User: This antibody Fv covers a largely helical surface, greasy patches interspersed with acids, on a carrier domain-containing protein from Micromonosporaceae.

Target: MQATFAAVAERISVTSGVAVDRLRPETTLKELALDSFLLVEMAVDLQEEFDAIFTQEDLHRVSTVGDLVELLNTTQAADVRARSAANHG

Starting binder: VH: QVQLVESGGGSVQPGRSLRLSCEASGFTISDGNMHWVRQPPGKGLEWVSSIDDIRDIIAYADSVKGRFTISRDNARNSLYLQMNSLRLEDTAFYYCAKWEVGGDSWGPYPSYWGQGTLVTVSS VL: QSVLTQPPSASGTPGQRVTISCSGSSSNIGAFSVYWYQQLPGTAPKLLIYRNNNRPSGVPDRFSGSRSGTSASLAISGLRSEDEADYYCAAADNSLGIKRVFGTGTKVTVL

A model of the two together, with the target as the first chain:
């Protein structure tokens, strides 16, 4: 379930047409011309693939490819459910 | 509750200019991904241009690139399409449209359209 | 430049199932989600299906969509007279920068 830079970069490469070996964690989504529509389409698929739960607001704070990888790994559905149970315990 | 109202259409000769407006209500225009889509009378839909809500990423169809400019004015809650060097093939109903992002089943989908404004280019 | 190809027409009698194809390429349907619009005569288009197979609130479950490879399909089951309209598929396309493309349109006639 962990998102890796390689897995995320592969999806971005397909979407943007930029070769995967030219993508870096610091590559911005703006320089890839990934508008909010395309980013959200991709994010929905990534949430399903990596079992992540995040919001549109979370996604609006993503600027780079590395930010997106981090978001996927910090919003794992299992971790979110565990925090909810602990808070109401 | 979301409404989009286009205006500024009319009849002009080739080579002239028109500016279309789309006034939004029920949402803040800066929070929406906005598009212009046109439809020649009796024909199909053709995407014209889009503007992103956060990153100001703008795209144009090849047929209008260099002649049309999309913009928005957050203070007036309005979207614009400046159409220069108009051609006969630009004759169409022009719709503005909003993509939904977020909500209970969040994900992008184009959910609201205006009723269109007619642009006629003829000599 | 890119276009999504649909049959120009389809027809059925009330209660029948009508299927509309949408053929694209690896640069559009192969890479991006498909959207479907219904356009009743004299009206603006209305979103019918988003992200391949999802229905917005208020769209009956007799409308369904699917996507496979570089093609998509809209099915209308239990055809009704109010379904007589033009139907368009749409997707993003990345062949010459990221753009949007519509299908050629299908007129559905209810016999």
């Amino acid at each position: 379930m962990q998102a890796t830079f390689a897995a995320v970069a592969e999806r971005i490469s397909v979407t943007s047409g930029v070769a995967v070996d030219r993508l870096r964690p610091e590559t911005t989504l703006k320089e890839l011309a990934l508008d909010s529509f395309l980013l959200v389409e991709m994010a929905v698929d990534l949430q399903e693939e990596f079992d992540a739960i995040f919001t549109q607001e979370d996604l609006h704070r993503v600027s780079t490819v590395g930010d997106l990888v981090e978001l996927l790994n910090t919003t794992q559905a299992a971790d979110v459910r565990a925090r909810s149970a602990a808070n109401h315990g | 509750q979301v409404q989009l109202v286009e205006s500024g259409g009319g009849s002009v000769q080739p080579g002239r200019s028109l500016r279309l407006s789309c006034e939004a209500s029920g949402f803040t225009i800066s929070d929406g991904n906005m598009h212009w889509v046109r439809q020649p009378p009796g024909k199909g839909l053709e995407w014209v241009s889009s503007i992103d809500d956060i990153r100001d990423i703008i795209a144009y169809a090849d047929s209008v690139k260099g002649r049309f400019t999309i913009s928005r004015d957050n203070a007036r809650n309005s979207l614009y399409l400046q159409m220069n060097s108009l051609r006969l093939e630009d004759t169409a109903f022009y719709y503005c449209a909003k993509w939904e992002v977020g909500g209970d089943s969040w994900g992008p989908y184009p959910s609201y359209w205006g009723q269109g404004t007619l642009v006629t280019v003829s000599s | 430049q890119s276009v999504l190809t649909q049959p120009p027409s389809a027809s059925g009698t009330p209660g029948q199932r009508v299927t509309i194809s949408c053929s694209g390429s690896s640069s559009n349907i192969g890479a991006f989600s498909v959207y479907w619009y219904q356009q009743l005569p004299g009206t603006a288009p209305k979103l019918l299906i988003y992200r391949n197979n999802n229905r917005p609130s208020g769209v009956p479950d007799r409308f369904s969509g699917s996507r496979s490879g570089t093609s998509a399909s809209l099915a209308i089951s239990g055809l009704r007279s109010e379904d007589e309209a033009d139907y368009y598929c749409a997707a993003a396309d990345n062949s010459l920068g990221i753009k949007r493309v519509f299908g050629t349109g299908t007129k559905v006639t209810v016999l």

How should I read the comparisons?

Reply: Every structure, gain, loss and tie is a computed estimate, not a measurement. Each mutant faces the incumbent, the best design so far. H: and L: mark the binder's heavy and light chains, each numbered sequentially; unprefixed residues are the target's.

User: H:D52 in CDR-H2 hydrogen-bonds to the side chain and backbone of S36, beside the like-charged D35. L:I98 in CDR-L3 touches L38. Would H:D52->V with L:I98->V hurt the binder's grip?

Reply: Yes, predicted binding weakens sharply, and no reliable docking emerges. Valine removes a charge conflict but cannot make those hydrogen bonds, which may matter more.

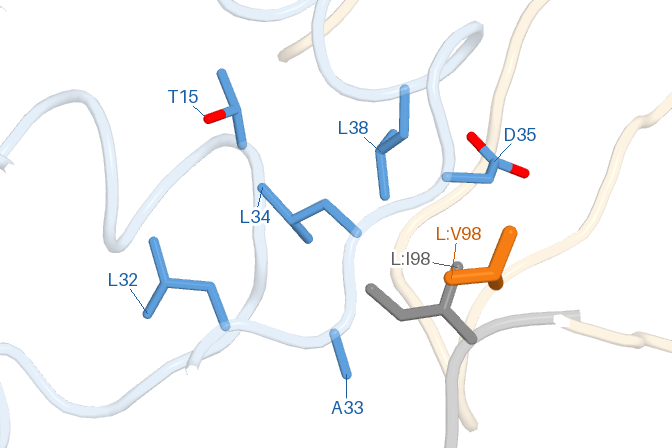
L:I98->V near L34 and L38, with the old side chain gray, the new one orange and target residues blue. Only one of the repeated predictions is pictured each time, with dashes for its possible hydrogen bonds; only those that persist from model to model count as bonds in the text.

User: L:N94 in CDR-L3 hydrogen-bonds to the backbone of V14 and T15. H:D52->E with L:N94->S: keep or toss?

Reply: Toss; modelled binding is far worse, and the placement is uncertain. Both replacements stay polar, but glutamate may overreach and serine fall short.

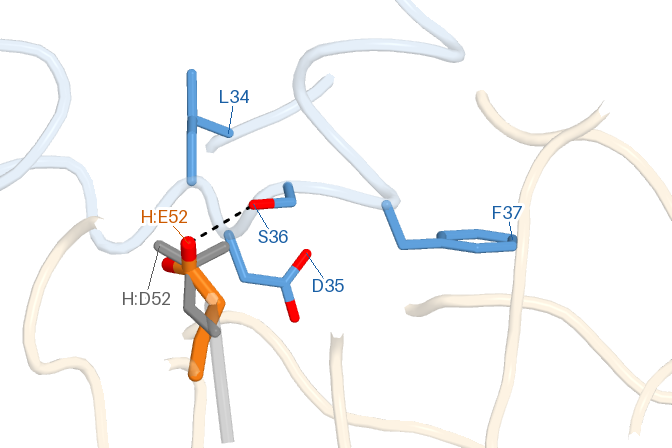
H:D52->E beside D35, S36 and F37.

User: H:W106 in CDR-H3 lies against V40, V44, Q47, F54 and L59. Assess whether H:W106->Y with H:D52->Y damages binding.

Reply: It does, severely, in the prediction, leaving no trustworthy complex. A smaller ring may underfill that hydrophobic patch, or tyrosine may crowd S36.

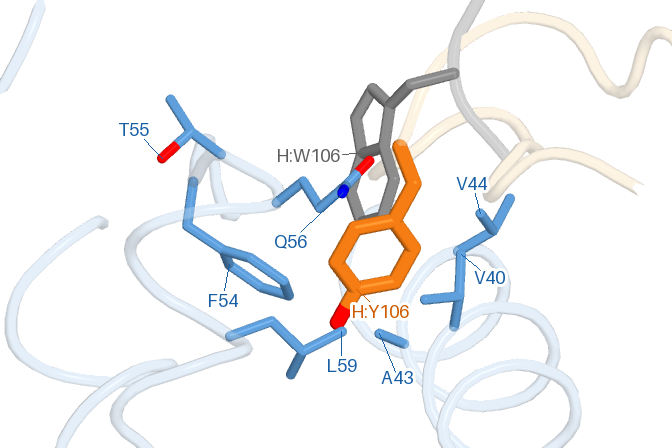
H:W106->Y near V40, V44 and F54, laid onto the incumbent's pose.

User: H:G107 has no steady contact, and L:S33 in CDR-L1 grazes E41. Does H:G107->Y with L:S33->Y retain, exceed or fall short of the incumbent's binding?

Reply: It roughly retains it, as modelled, and the incumbent stays. L:Y33 meets E41 and hydrogen-bonds to D45, while H:Y107 brushes Q56. H:W106 trades V44 for A43 and T55, so gains and losses may cancel.

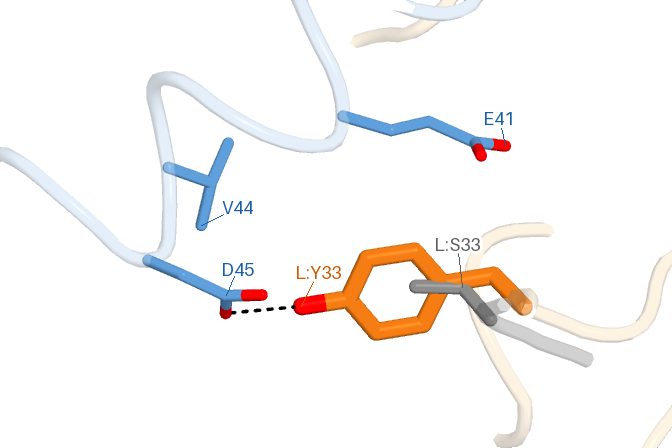
L:S33->Y near E41, V44 and D45.

User: H:R55 hydrogen-bonds to the V62 backbone, and H:S105 has no steady partner. Would H:R55->I with H:S105->D hurt the grip?

Reply: No, it is predicted to improve it, making this the incumbent. H:I55 rests against S36 and L39, and H:D105 and H:G103 form backbone hydrogen bonds to Q56. These additions seem to outweigh losses that include the H:D53 bond to S36, though neither mutation can claim sole credit.

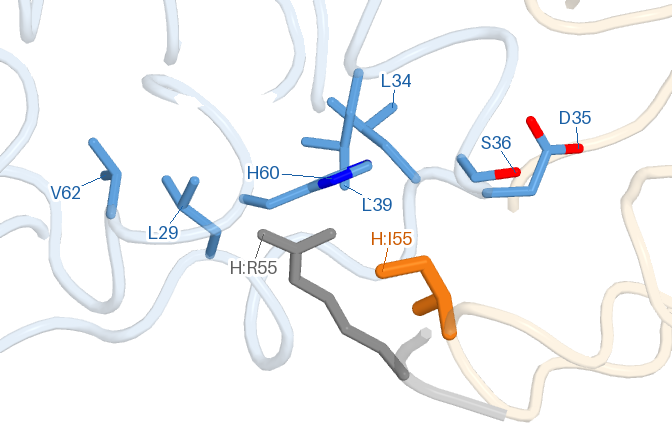
H:R55->I near S36, L39 and V62.

User: H:N33 in CDR-H1 hydrogen-bonds to D35, and L:Y35 to E41; both touch F37. H:N33->D with L:Y35->D: keep or toss?

Reply: Toss; computed binding worsens. Each new aspartate faces a target acid and loses F37. Repulsion probably replaces the hydrogen bonds, although L:S33 picks one up with E41.

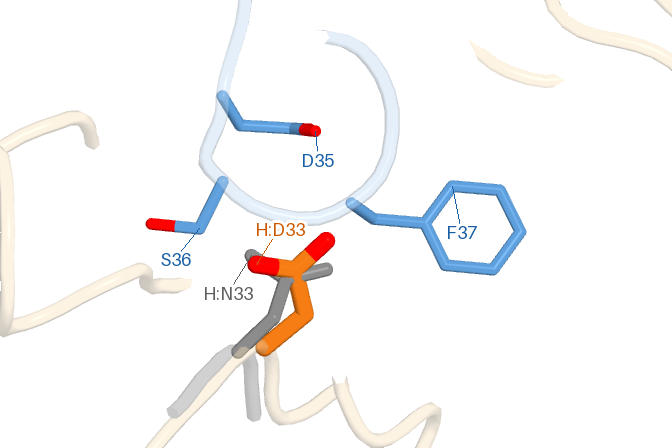
H:N33->D beside D35, S36 and F37.

User: L:I98 now touches L34, and H:D52 still holds S36. Assess whether H:D52->S with L:I98->F damages binding.

Reply: It does; predicted binding suffers badly, with no dependable placement. Serine's hydroxyl may be no substitute for the carboxylate, or phenylalanine may be too bulky.

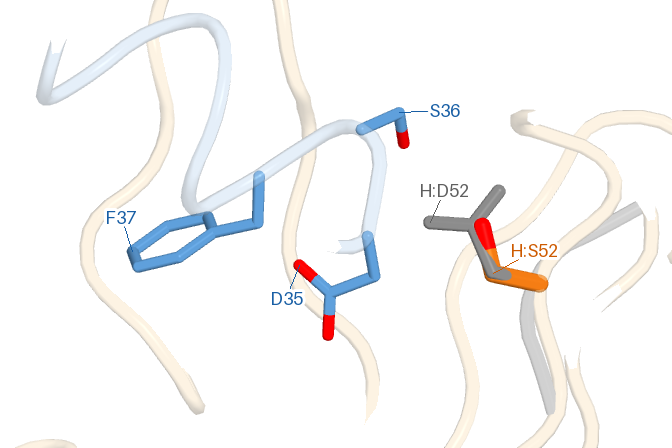
H:D52->S near D35 and S36, laid onto the incumbent's pose.

User: H:W99 leans on F37, and L:N94 touches G17 besides bonding to V14 and T15. How does H:W99->Y with L:N94->F compare with the incumbent?

Reply: It falls far short in modelled binding. H:Y99 keeps F37, while L:F94 lies against S16 and G17 without the hydrogen bonds, and L:R100 loses L38. The exposed target backbone likely needs a polar partner.

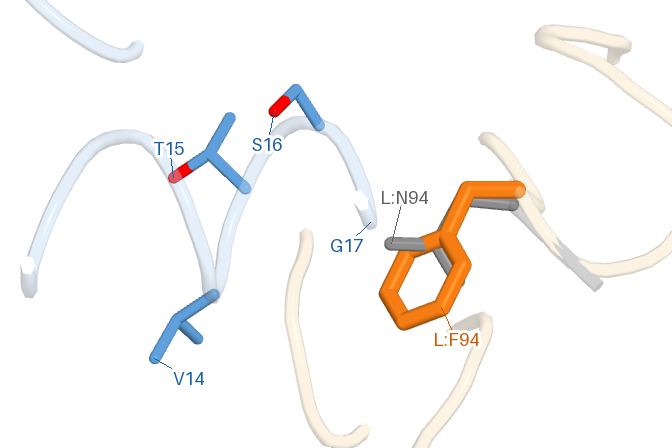
L:N94->F near V14, T15, S16 and G17.

User: Would H:D52->Y with L:Y35->K, changing the partners of S36 and of F37 and E41, hurt the grip?

Reply: Yes, the predicted loss is large and the docking unreliable. Lysine could complement E41 but offers F37 no ring, and H:D52->Y may be harmful enough alone.

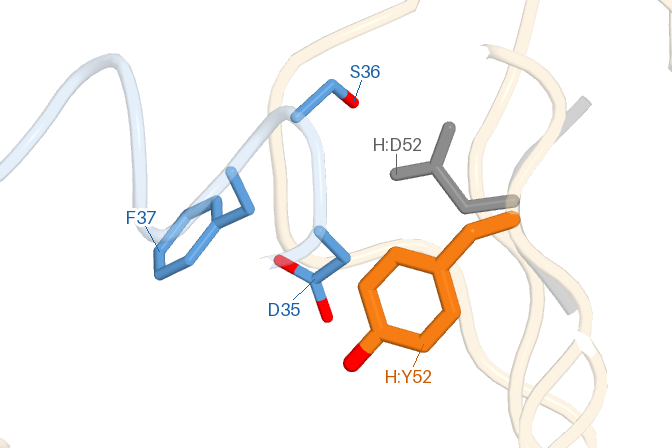
H:D52->Y near D35, S36 and F37, laid onto the incumbent's pose.

User: H:V101 in CDR-H3 touches S36 and F37. H:V101->G with L:Y35->S, again changing the tyrosine against F37 and E41: keep or toss?

Reply: Toss; expected binding is much worse. H:G101 only skims F37 and Q56, L:S35 has no steady contact, and L:R51 loses V44. Shrinking both side chains probably leaves F37 poorly covered.

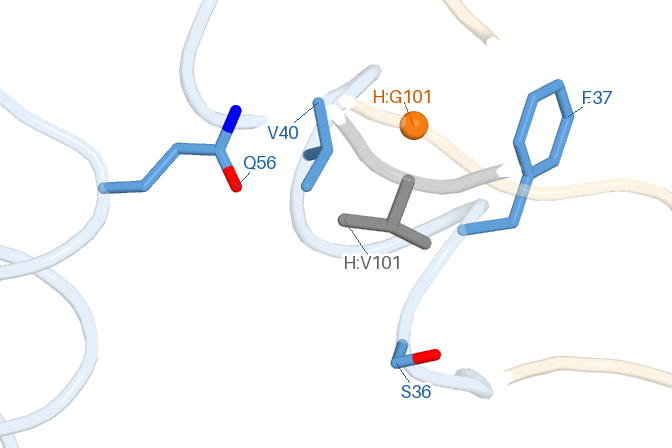
H:V101->G near S36, F37 and Q56.

User: Assess whether H:N33->D with L:Y35->F, at the residues bonded to D35 and E41, damages binding.

Reply: It does; computed binding suffers. L:F35 keeps F37 but lacks the hydroxyl for E41, and H:D33 again confronts D35. Restoring a ring is apparently not enough with both hydrogen bonds gone.

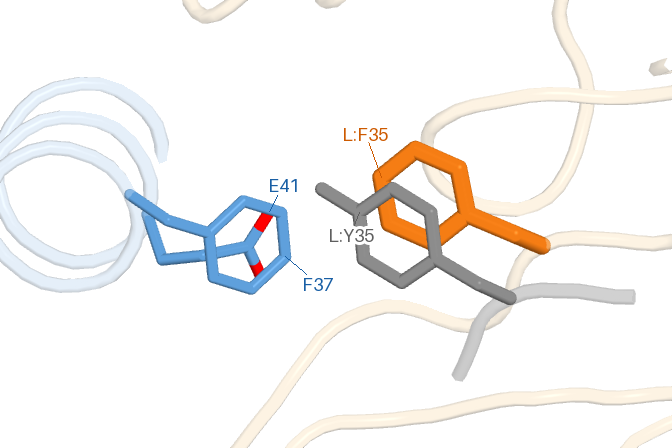
L:Y35->F beside F37 and E41.

User: H:G102 makes a backbone hydrogen bond to Q56, and L:G30 grazes V14. Where does H:G102->L with L:G30->I stand against the incumbent?

Reply: It exceeds it in predicted binding and takes over. H:L102 merely brushes Q56 and L:I30 brushes V14, while L:A31 gains a backbone hydrogen bond to T15. The contacts explain little; replacing glycines may steady the loops.

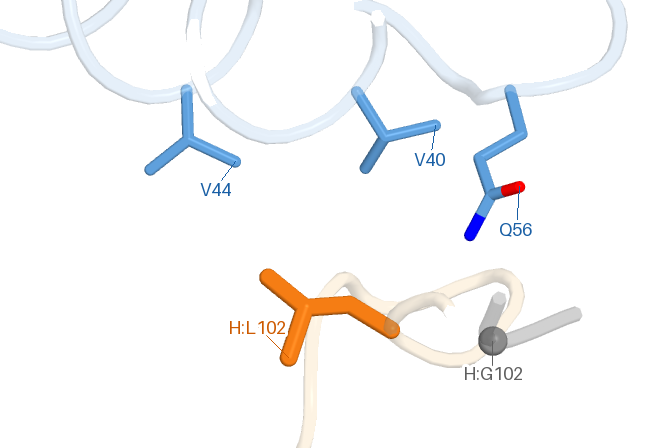
H:G102->L near V40, V44 and Q56.

User: H:I54 touches S36, while L:R100 in CDR-L3 forms a salt bridge with D35 and touches L38. Would H:I54->H with L:R100->I hurt the grip?

Reply: Yes, modelled binding drops steeply, with no credible docking. Stripping D35 of its positive partner is a plausible cause, though the histidine may contribute.

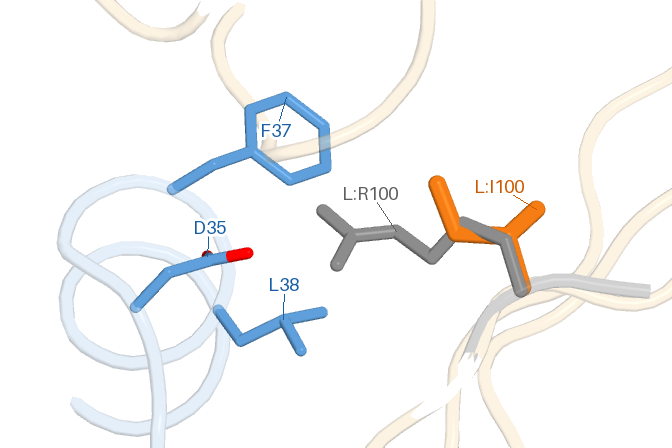
L:R100->I near D35 and L38, laid onto the incumbent's pose.

User: L:F32 in CDR-L1 sits against T15, L34 and L38. L:F32->L with H:D52->I, at the residue bonded to S36: keep or toss?

Reply: Toss; predicted binding is far worse and the placement unresolved. Isoleucine cannot supply the S36 hydrogen bonds, and leucine may cover less of its patch.

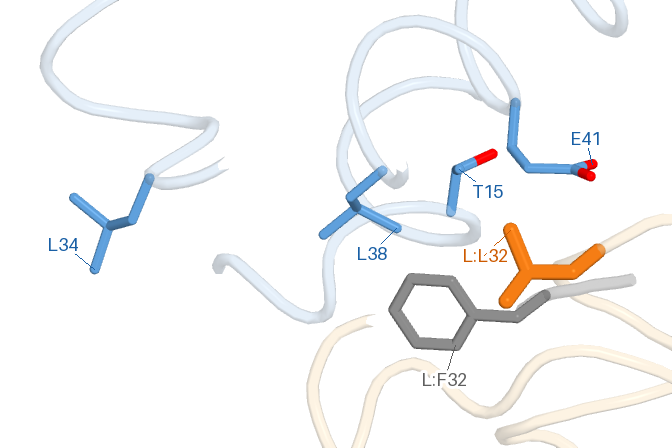
L:F32->L near T15, L34 and L38.

User: H:P108 has no steady contact, and L:S33 only skims E41. Assess whether H:P108->A with L:S33->N damages binding.

Reply: It doesn't; computed binding improves, and this becomes the incumbent. L:N33 meets E41 more fully, H:A108 stays off the target, and H:W106 loses A43 and Q47. Asparagine's longer reach may help, or CDR-H3 may settle differently without proline.

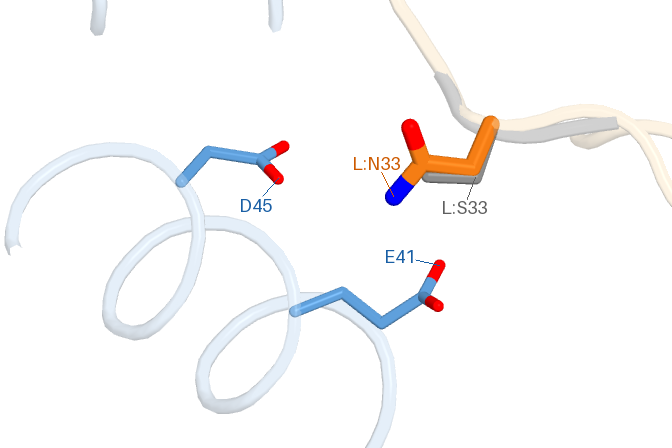
L:S33->N beside E41 and D45.

User: H:L102 now rests on F37 and V40, and L:F32 still spans T15, L34 and L38. How does H:L102->S with L:F32->L measure up?

Reply: It falls far short of the incumbent's predicted binding. H:S102 has no steady contact, L:L32 keeps only T15, and L:A31 loses its hydrogen bond. Thinner hydrophobic cover at both sites is the likely cost.

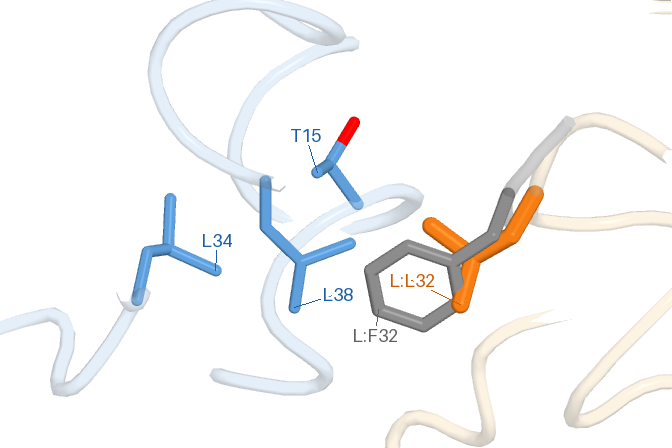
L:F32->L beside T15, L34 and L38.

User: Which design is best overall, and what does this target want?

Reply: The best carries H:R55->I, H:G102->L, H:S105->D, H:P108->A, L:G30->I and L:S33->N. Its modelled interface is confident, and its predicted binding far exceeds that of the starting design.

Final binder: VH: QVQLVESGGGSVQPGRSLRLSCEASGFTISDGNMHWVRQPPGKGLEWVSSIDDIIDIIAYADSVKGRFTISRDNARNSLYLQMNSLRLEDTAFYYCAKWEVLGDDWGAYPSYWGQGTLVTVSS VL: QSVLTQPPSASGTPGQRVTISCSGSSSNIIAFNVYWYQQLPGTAPKLLIYRNNNRPSGVPDRFSGSRSGTSASLAISGLRSEDEADYYCAAADNSLGIKRVFGTGTKVTVL

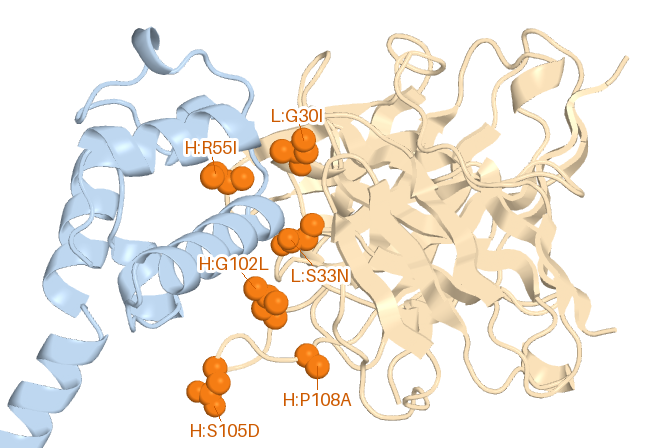
The whole final complex, target pale blue and binder pale orange, with side chains that differ from the start as orange spheres.

The predictions favor substantial hydrophobic side chains over the greasy patches: H:I55 at L39, H:L102 at F37 and V40, H:W106 at V40, V44 and F54, and L:F32 at L34 and L38. Around these, they favor well-fitted polar partners: H:D52 for S36, H:N33 and L:R100 for D35, L:N94 for the V14 and T15 backbone, and L:Y35, whose ring meets F37 while its hydroxyl bonds to E41.

They disfavor new acids facing D35 or E41, smaller side chains around F37 and L38, and replacing H:D52, despite its like-charged neighbor. Since every mutant pairs two mutations, these preferences for individual positions remain inferences.